# Changing a nanobody's side chains against CHCHD7

The target is coiled-coil-helix-coiled-coil-helix domain-containing protein 7 (CHCHD7) from the spider group Entelegynae, or possibly one domain of it. The site is mostly helical, with leucines and aromatic residues lying among positively charged side chains.

Target sequence: MTTNFHQISNSEKFDEAKAQFKERVIRLNPCHKERDLSLNCLDEYYYARDKCQPYFDNYNNCRRFWGFVTKQRRKEGIKPHLPEPEDRDKVKAQYLPRYKP

The binder is a 125-residue nanobody that meets this site with its loops CDR1, CDR2 and CDR3.

Starting sequence: EVQLVESGGGLVQPGGSLRLSCAASRFKILYFDMYWVRQAPGKGLEWVSEIEPFSGTTKYPDSVKGRFTISRDNAKNTLYLQMNSLRPEDTAVYYCAASLISLGDDVEDDDFDYRGQGTLVTVSS

Backbone model:
């Protein structure tokens, strides 16, 4: 009885679940690339969080922008409030001139 | 299944203190904007604190600044709200909530990706 047997038998399901989770993250988080950059920085600089502050700031700026967009679309009655990934470039171009951080 | 479970509410006298806890499961609070929000009887939802993902920068409205402190324990995946110098106007149901985007100070219930069921705080003589 070994844990390796169970890991091997579930390899295909693990890969599929990982892919589905990744797609859900992209759909739900318009700043997923900025988040990944922040996580990569933490991995590279191992506990030296000070060096990663610019990545955290970038991620937070991204989150604030899409928070603004979501609120504006709610006020305008446009659904979905958070645009689907395929619409985000167009929506970003529409709202970026109006955004005042 | 994602859950946020608040605890620590209760009855307290004016000038007293309470510490609220929010245990999160099935997601990491480090990656989310985490909020405490409250709803007094007959009133709309009011945010009372925010802690940003990663950096941990905290924000408060003037009504609670200096009295309330949001914090998180990433190892326990738990959010906290320390409430000091409590006033009768702080009486409300307090909710722990999470969002992948920053909501600012103008929050509504359906703005959050996840929200707990709340814990009642009553400040009364």
């Amino acid at each position: 009885m070994t844990t390796n047997f169970h890991q091997i038998s579930n390899s295909e399901k693990f890969d599929e679940a990982k892919a589905q989770f990744k797609e859900r993250v992209i759909r739900l988080n318009p700043c997923h690339k900025e988040r990944d950059l922040s996580l990569n920085c933490l991995d590279e600089y191992y506990y030296a969080r000070d060096k990663c502050q610019p990545y955290f700031d970038n991620y937070n700026n991204c989150r604030r922008f899409w928070g603004f967009v979501t609120k504006q679309r709610r006020k305008e009655g446009i659904k979905p409030h958070l645009p689907e990934p395929e619409d985000r470039d167009k929506v970003k171009a529409q709202y970026l001139p109006r955004y005042k951080p | 299944e994602v859950q946020l479970v608040e605890s620590g509410g209760g009855l307290v006298q004016p000038g007293g203190s309470l510490r609220l806890s929010c245990a999160a499961s099935r997601f990491k609070i480090l990656y989310f904007d985490m909020y405490w929000v409250r709803q007094a009887p007959g009133k709309g939802l009011e945010w009372v604190s925010e802690i940003e993902p990663f950096s941990g920068t905290t924000k408060y409205p003037d009504s609670v600044k200096g009295r309330f402190t949001i914090s998180r324990d990433n190892a326990k995946n738990t959010l906290y709200l320390q409430m000091n110098s409590l006033r009768p106007e702080d009486t409300a149901v307090y909710y722990c909530a999470a969002s992948l985007i920053s909501l600012g100070d103008d929050v509504e219930d359906d703005d959050f990706d996840y929200r707990g069921q709340g814990t009642l705080v009553t400040v009364s003589s």

Residues are numbered sequentially along each chain, without an antibody numbering scheme. Every structure and binding effect described here is computed rather than measured. Each round alters the working design, meaning the best binder so far, and only a predicted improvement replaces it.

## Round 1: Glu108Thr

Glu108, in the binder's CDR3, forms a salt bridge with target Arg74. With threonine in its place, the complex is predicted to form about as readily. Thr108 hydrogen-bonds to the same arginine, so one polar contact seems able to stand in for another. The working design keeps glutamate.

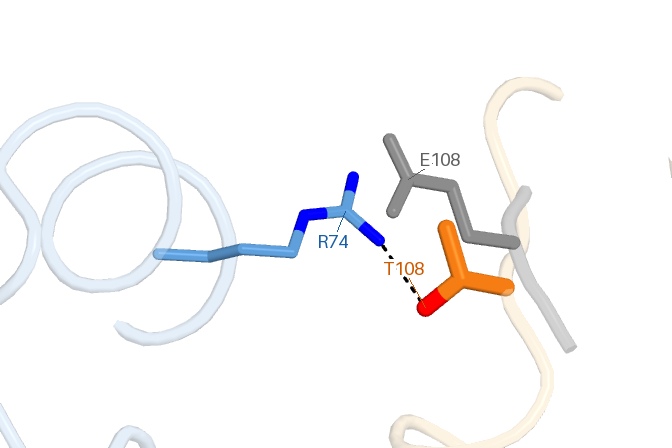
Glu108Thr beside target Arg74, with the old side chain in gray, the new one in orange and the target in blue. Here and below, any dashes link polar atoms that lie close in one sampled model; the description keeps to bonds found in a majority of the models.

## Round 2: Phe54Trp, Leu100Tyr and Gly104Trp

In CDR2, Phe54 nestles among target Arg35, Ser38, Leu39, Leu42, Phe56 and Tyr59. In CDR3, Leu100 rests against target Leu28 and Asn29, while Gly104 grazes target Lys71. With all three enlarged, predicted affinity holds roughly steady.

Trp54 retains only Leu39, Leu42 and Phe56, and Tyr100 keeps the leucine's partners. Trp104 lies against target Gly67, Phe68 and Lys71 and hydrogen-bonds to the Gly67 backbone. Gains and losses may cancel, but this round cannot separate them. None of the changes is kept.

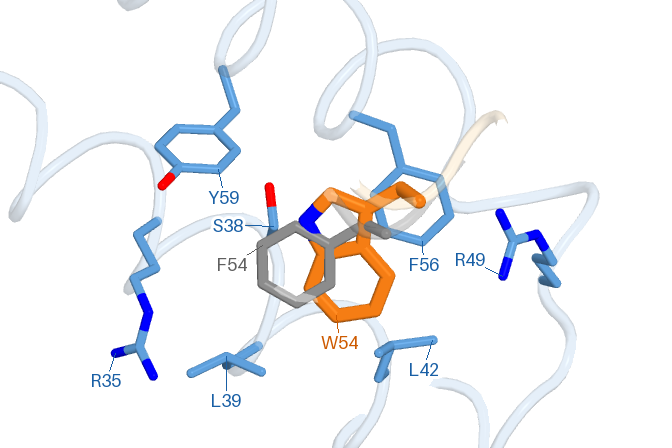
Phe54Trp among target Arg35, Ser38, Leu39, Leu42, Arg49, Phe56 and Tyr59.

## Round 3: Ser102Ile

Ser102 in CDR3 sits against target Arg63 and Arg64, its backbone hydrogen-bonded to that of Arg63. Following the change to isoleucine, modelled binding is severely impaired. The variant has no reliable bound structure, so its contacts are unknown. A bulky, branched side chain plausibly prevents the two backbones from approaching closely. Serine stays.

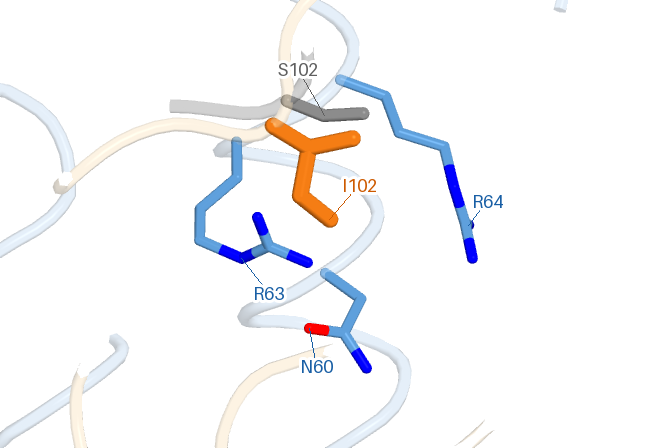
Ser102Ile, laid onto the earlier design's pose, near target Asn60, Arg63 and Arg64.

## Round 4: Tyr31Ser

Tyr31 in CDR1 leans on target Leu39, and its backbone hydrogen-bonds to target Tyr59. If it becomes serine, the complex is expected to form more readily. Ser31 fits against target Arg35 and hydrogen-bonds to it, suggesting that a small polar group suits this spot better than a large ring. Tyr31Ser enters the working design.

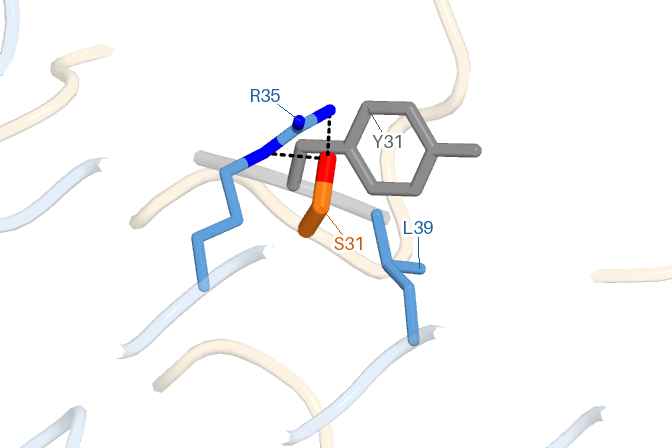
Tyr31Ser with target Arg35 and Leu39.

## Round 5: Ser31Lys

The binder's new Ser31, hydrogen-bonded to target Arg35, now becomes lysine. Computed affinity falls. Lys31 touches target Leu39, as the tyrosine did, and gives up Arg35. Its positive side chain cannot accept a hydrogen bond from arginine and may be repelled by it. The working design retains serine.

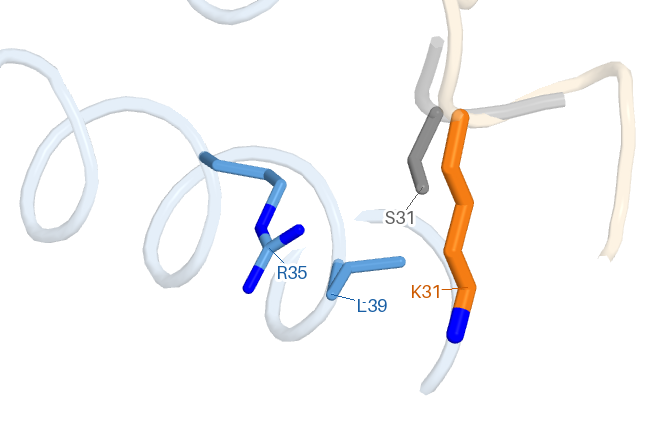
Ser31Lys with target Arg35 and Leu39.

## Round 6: Leu100Asp

Leu100 in CDR3 contacts target Leu28 and Asn29. After the change to aspartate, predicted binding is essentially unchanged. Asp100 stays against Asn29, loses Leu28 and forms a salt bridge with target Arg35. The charge pair probably just repays the lost hydrophobic contact, and the change is not adopted.

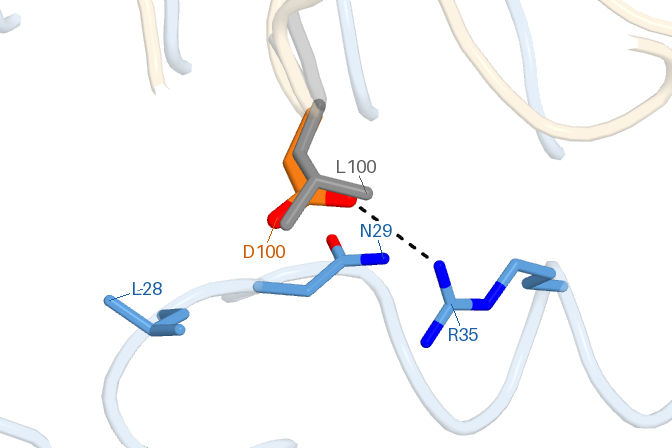
Leu100Asp with target Leu28, Asn29 and Arg35.

## Round 7: Phe54Leu

The binder's Phe54 spans the target patch formed by Arg35, Ser38, Leu39, Leu42, Phe56 and Tyr59. With leucine here, the complex is predicted to form less readily.

Leu54 reaches only Phe56 and Tyr59. Elsewhere, binder Ser55 loses a hydrogen bond to target Asn60, and binder Asp110 gains a salt bridge with target Arg74. Leucine is hydrophobic too, but apparently too small to cover the patch as the flat ring does. Phenylalanine stays.

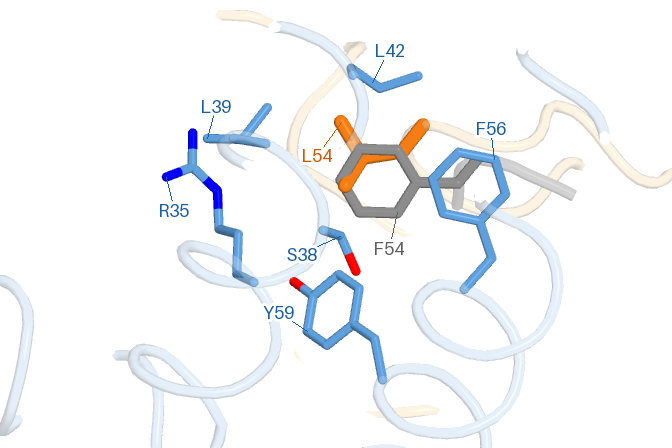
Phe54Leu among target Arg35, Ser38, Leu39, Leu42, Phe56 and Tyr59.

## Round 8: Glu52Tyr

Glu52 in CDR2 touches target Asn60 and forms salt bridges with target Arg63 and Arg64. On changing it to tyrosine, modelled affinity is about the same.

Tyr52 keeps only the Asn60 contact. Binder Ser31 also loses its packing against target Arg35, and binder Ser55 its hydrogen bond to Asn60. However, binder Lys59 no longer sits near the like charge of Arg64, which may partly offset these losses. Glutamate is retained.

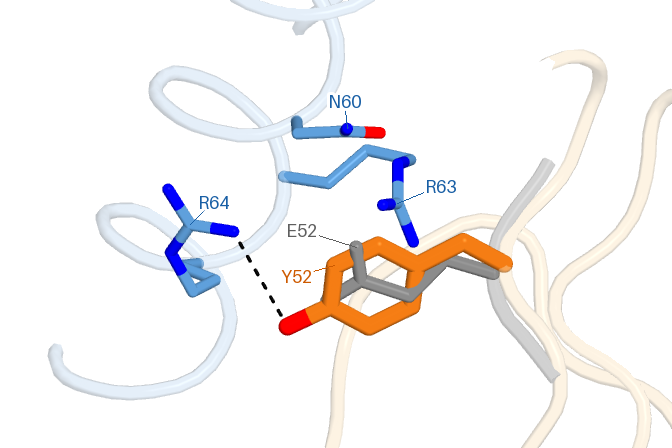
Glu52Tyr with target Asn60, Arg63 and Arg64.

## Round 9: Pro53Ile, Lys59Pro and Ile101Asn

In CDR2, Pro53 rests on target Tyr59 and Arg63, and Lys59 lies near target Arg64. Ile101 in CDR3 fits among target Pro30, Trp66, Gly67 and Thr70. Following the three changes, predicted binding is far weaker, and no dependable pose emerges.

Asparagine may be too polar for the isoleucine's niche, and removing one proline while adding another could distort CDR2. No single change can be blamed, and all are discarded.

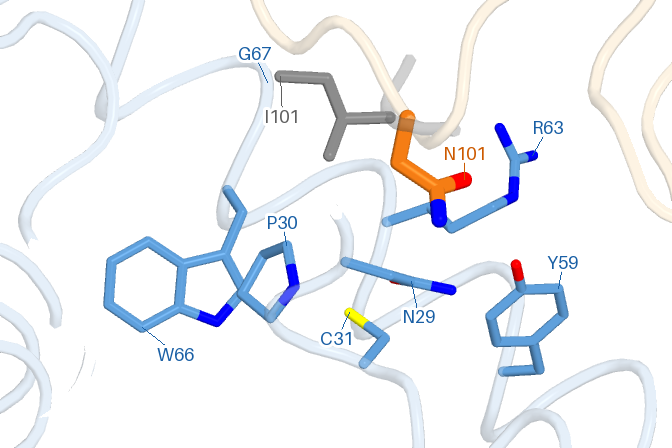
Ile101Asn, laid onto the earlier design's pose, with target residues including Pro30, Trp66 and Gly67.

## Round 10: Leu30Glu, Ser31Asp and Glu108Gln

In CDR1, Leu30 brushes target Leu42 and Ser31 hydrogen-bonds to target Arg35. Glu108 in CDR3 now only skims target Arg74. With these changes, the complex is expected to form about as readily as before.

Glu30 forms a salt bridge with target Arg49. Asp31 forms another with Arg35, and its backbone hydrogen-bonds to target Tyr59. Gln108 lies against Arg74, while binder Ser102 loses its packing against target Arg63. The new charge pairs may barely repay the cost of shedding water. The working design is unchanged.

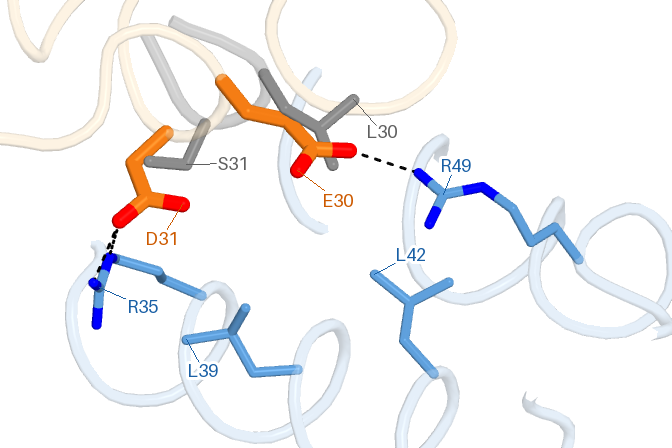
Ser31Asp and Leu30Glu with target Arg35, Leu39, Leu42 and Arg49.

## Round 11: Tyr114Glu

Tyr114, at the end of CDR3, makes only glancing contact with target Arg24. With glutamate there, computed affinity is maintained. Glu114 finds no lasting partner, so merely placing an acid near an arginine appears insufficient. Tyrosine remains.

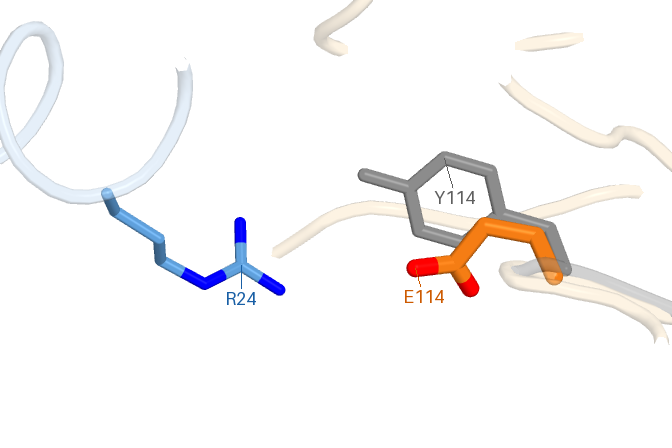
Tyr114Glu near target Arg24.

## Round 12: Leu100Tyr

Binder Leu100, against target Leu28 and Asn29, becomes tyrosine, this time alone. The complex shows improved binding in the prediction. Tyr100 keeps both partners and extends to target Val25, so the ring probably covers more nonpolar surface.

In round 2, the accompanying changes or the different residue at binder position 31 may have masked this benefit. Leu100Tyr joins the working design.

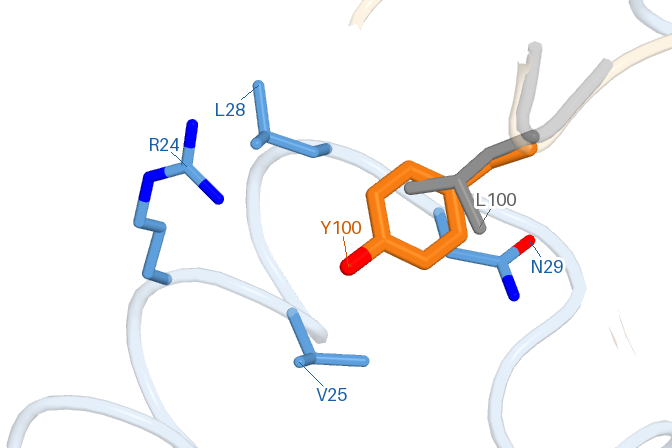
Leu100Tyr with target Arg24, Val25, Leu28 and Asn29.

## Round 13: Lys28Ser

Lys28 in CDR1 has no persistent contact with the target at this stage. If it becomes serine, the complex is predicted to form just about as readily. Ser28 has no partner either, which likely explains the indifference. Lysine stays.

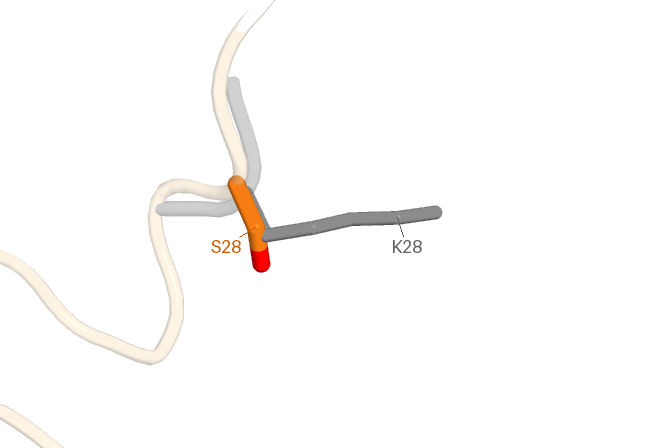
Lys28Ser, with no target residue close enough to be drawn.

## Round 14: Phe32Ala, Ser55Asp and Asp110Gly

Phe32 in CDR1 grazes target Arg35, Ser55 in CDR2 hydrogen-bonds to target Asn60, and Asp110 in CDR3 scarcely reaches target Arg74. With all three changed, predicted affinity rises.

Neither Ala32 nor Gly110 holds a target contact. Asp55 hydrogen-bonds to target Gln53, though it sits near the like charge of target Asp57. Binder Asp106 gains a salt bridge with Arg74, and binder Tyr114 settles against target Leu28. Binder Lys59 is no longer close to target Arg64. Against this, binder Ser31 loses its hydrogen bond to Arg35, and binder Glu52 its salt bridge with target Arg63.

These scattered shifts suggest that the loops resettle, and no one change can take the credit. All three are carried forward.

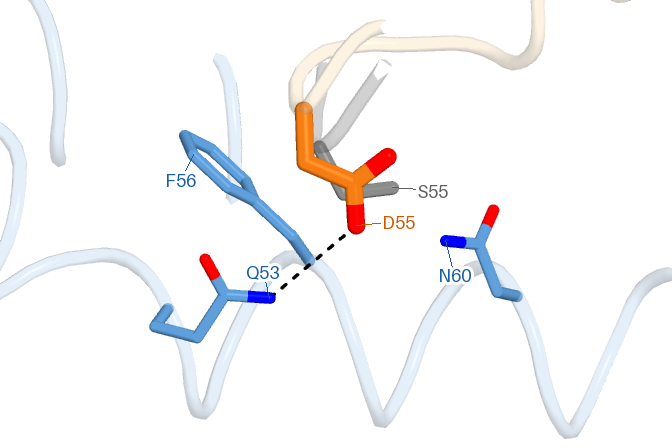
Ser55Asp with target Gln53, Phe56 and Asn60.

## Round 15: Tyr100Leu

Binder Tyr100, now resting on target Leu28 and Asn29, returns to leucine. Following this reversal, modelled binding is greatly impaired. Leu100 touches the same residues, so the contacts do not explain the size of the loss. Its direction agrees with round 12, and tyrosine stays.

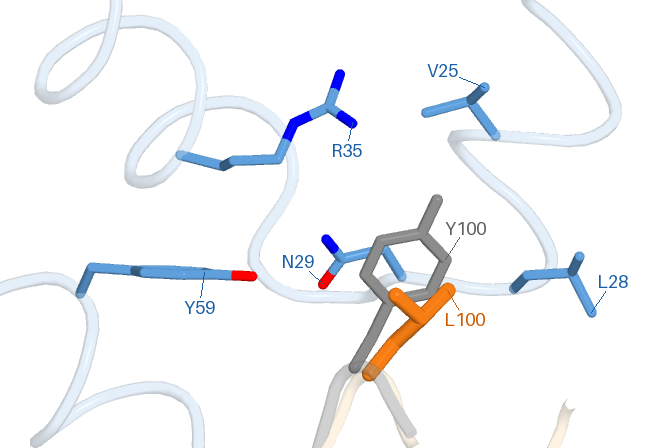
Tyr100Leu with target Val25, Leu28, Asn29, Arg35 and Tyr59.

## Round 16: Lys28Trp, Pro53Asp and Asp55Leu

Binder Lys28 now lies against target Leu39. In CDR2, Pro53 rests on target Tyr59 and Arg63, and Asp55 hydrogen-bonds to target Gln53. With these changes, the complex is expected to form less readily.

Trp28 has no stable partner. Asp53 touches and hydrogen-bonds to Tyr59 and forms a salt bridge with Arg63. Leu55 meets target Phe56, and binder Asp106 gains contact with target Lys71. Losing proline's rigidity or the Leu39 and Gln53 contacts may outweigh these additions, but the causes cannot be separated. None is kept.

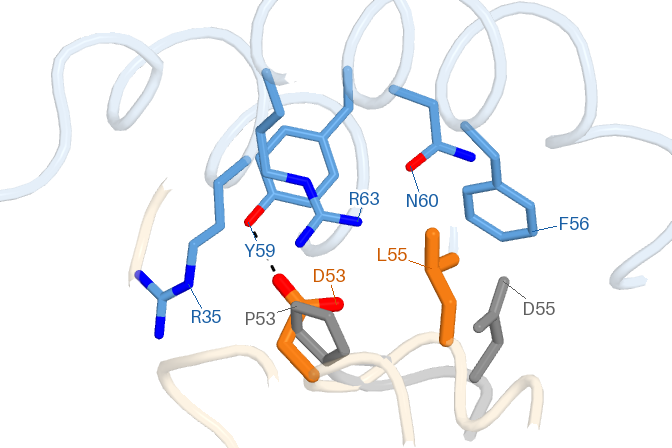
Asp55Leu and Pro53Asp, with the old binder laid onto the new pose, near target Arg35, Phe56, Tyr59, Asn60 and Arg63.

## Round 17: Leu30Asn

Leu30 in CDR1 only brushes target Leu42. With asparagine, computed affinity stays about level. Asn30 makes equally faint contact, while the backbone of binder Leu103 gains a hydrogen bond to target Lys71. Position 30 seems peripheral, and the change is not adopted.

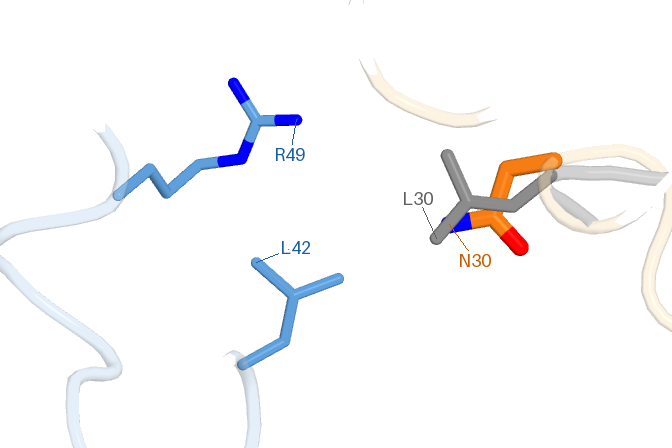
Leu30Asn near target Leu42 and Arg49.

## The resulting design

The best design is the one from round 14, carrying Tyr31Ser, Phe32Ala, Ser55Asp, Leu100Tyr and Asp110Gly. It is predicted to bind far better than the starting nanobody, with moderate confidence in the modelled interface.

Final sequence: EVQLVESGGGLVQPGGSLRLSCAASRFKILSADMYWVRQAPGKGLEWVSEIEPFDGTTKYPDSVKGRFTISRDNAKNTLYLQMNSLRPEDTAVYYCAASYISLGDDVEDGDFDYRGQGTLVTVSS

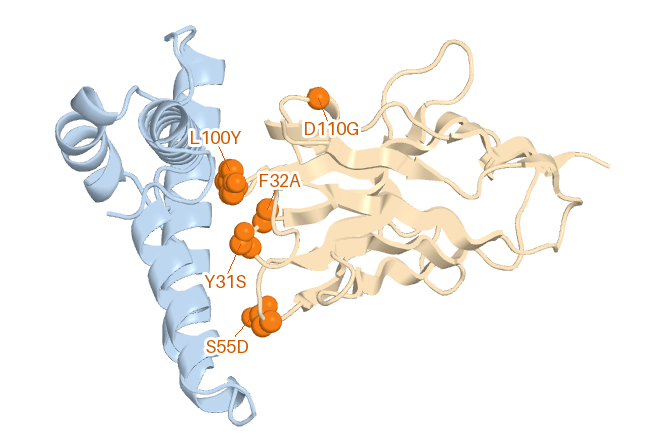
The whole final complex, with the target in pale blue, the binder in pale orange and the side chains that differ from the start as orange spheres.

## What this target wants from a binder

The predictions favor well-fitted rings at two binder positions: phenylalanine at 54, spanning the patch around target Leu39, Leu42, Phe56 and Tyr59, and tyrosine at 100, against target Leu28 and Asn29. They favor a small polar residue at 31, beside target Arg35, and serine at 102, where the backbone pairs with target Arg63. Binder Pro53 and Ile101 also appear worth preserving as nonpolar contacts, although they are changed only in combinations.

Around this core, binder Asp33, Glu52, Asp106 and Asp111 complement the target's Arg63, Arg64 and Arg74. Acids suit that surface, but variants with extra salt bridges at binder positions 30, 31, 53 or 100 bring no predicted gain. Ala32, Asp55 and Gly110 in the binder are supported only as a set.

The predictions argue against lysine or tyrosine at binder position 31, leucine in place of either ring, and a bulky, branched side chain at 102.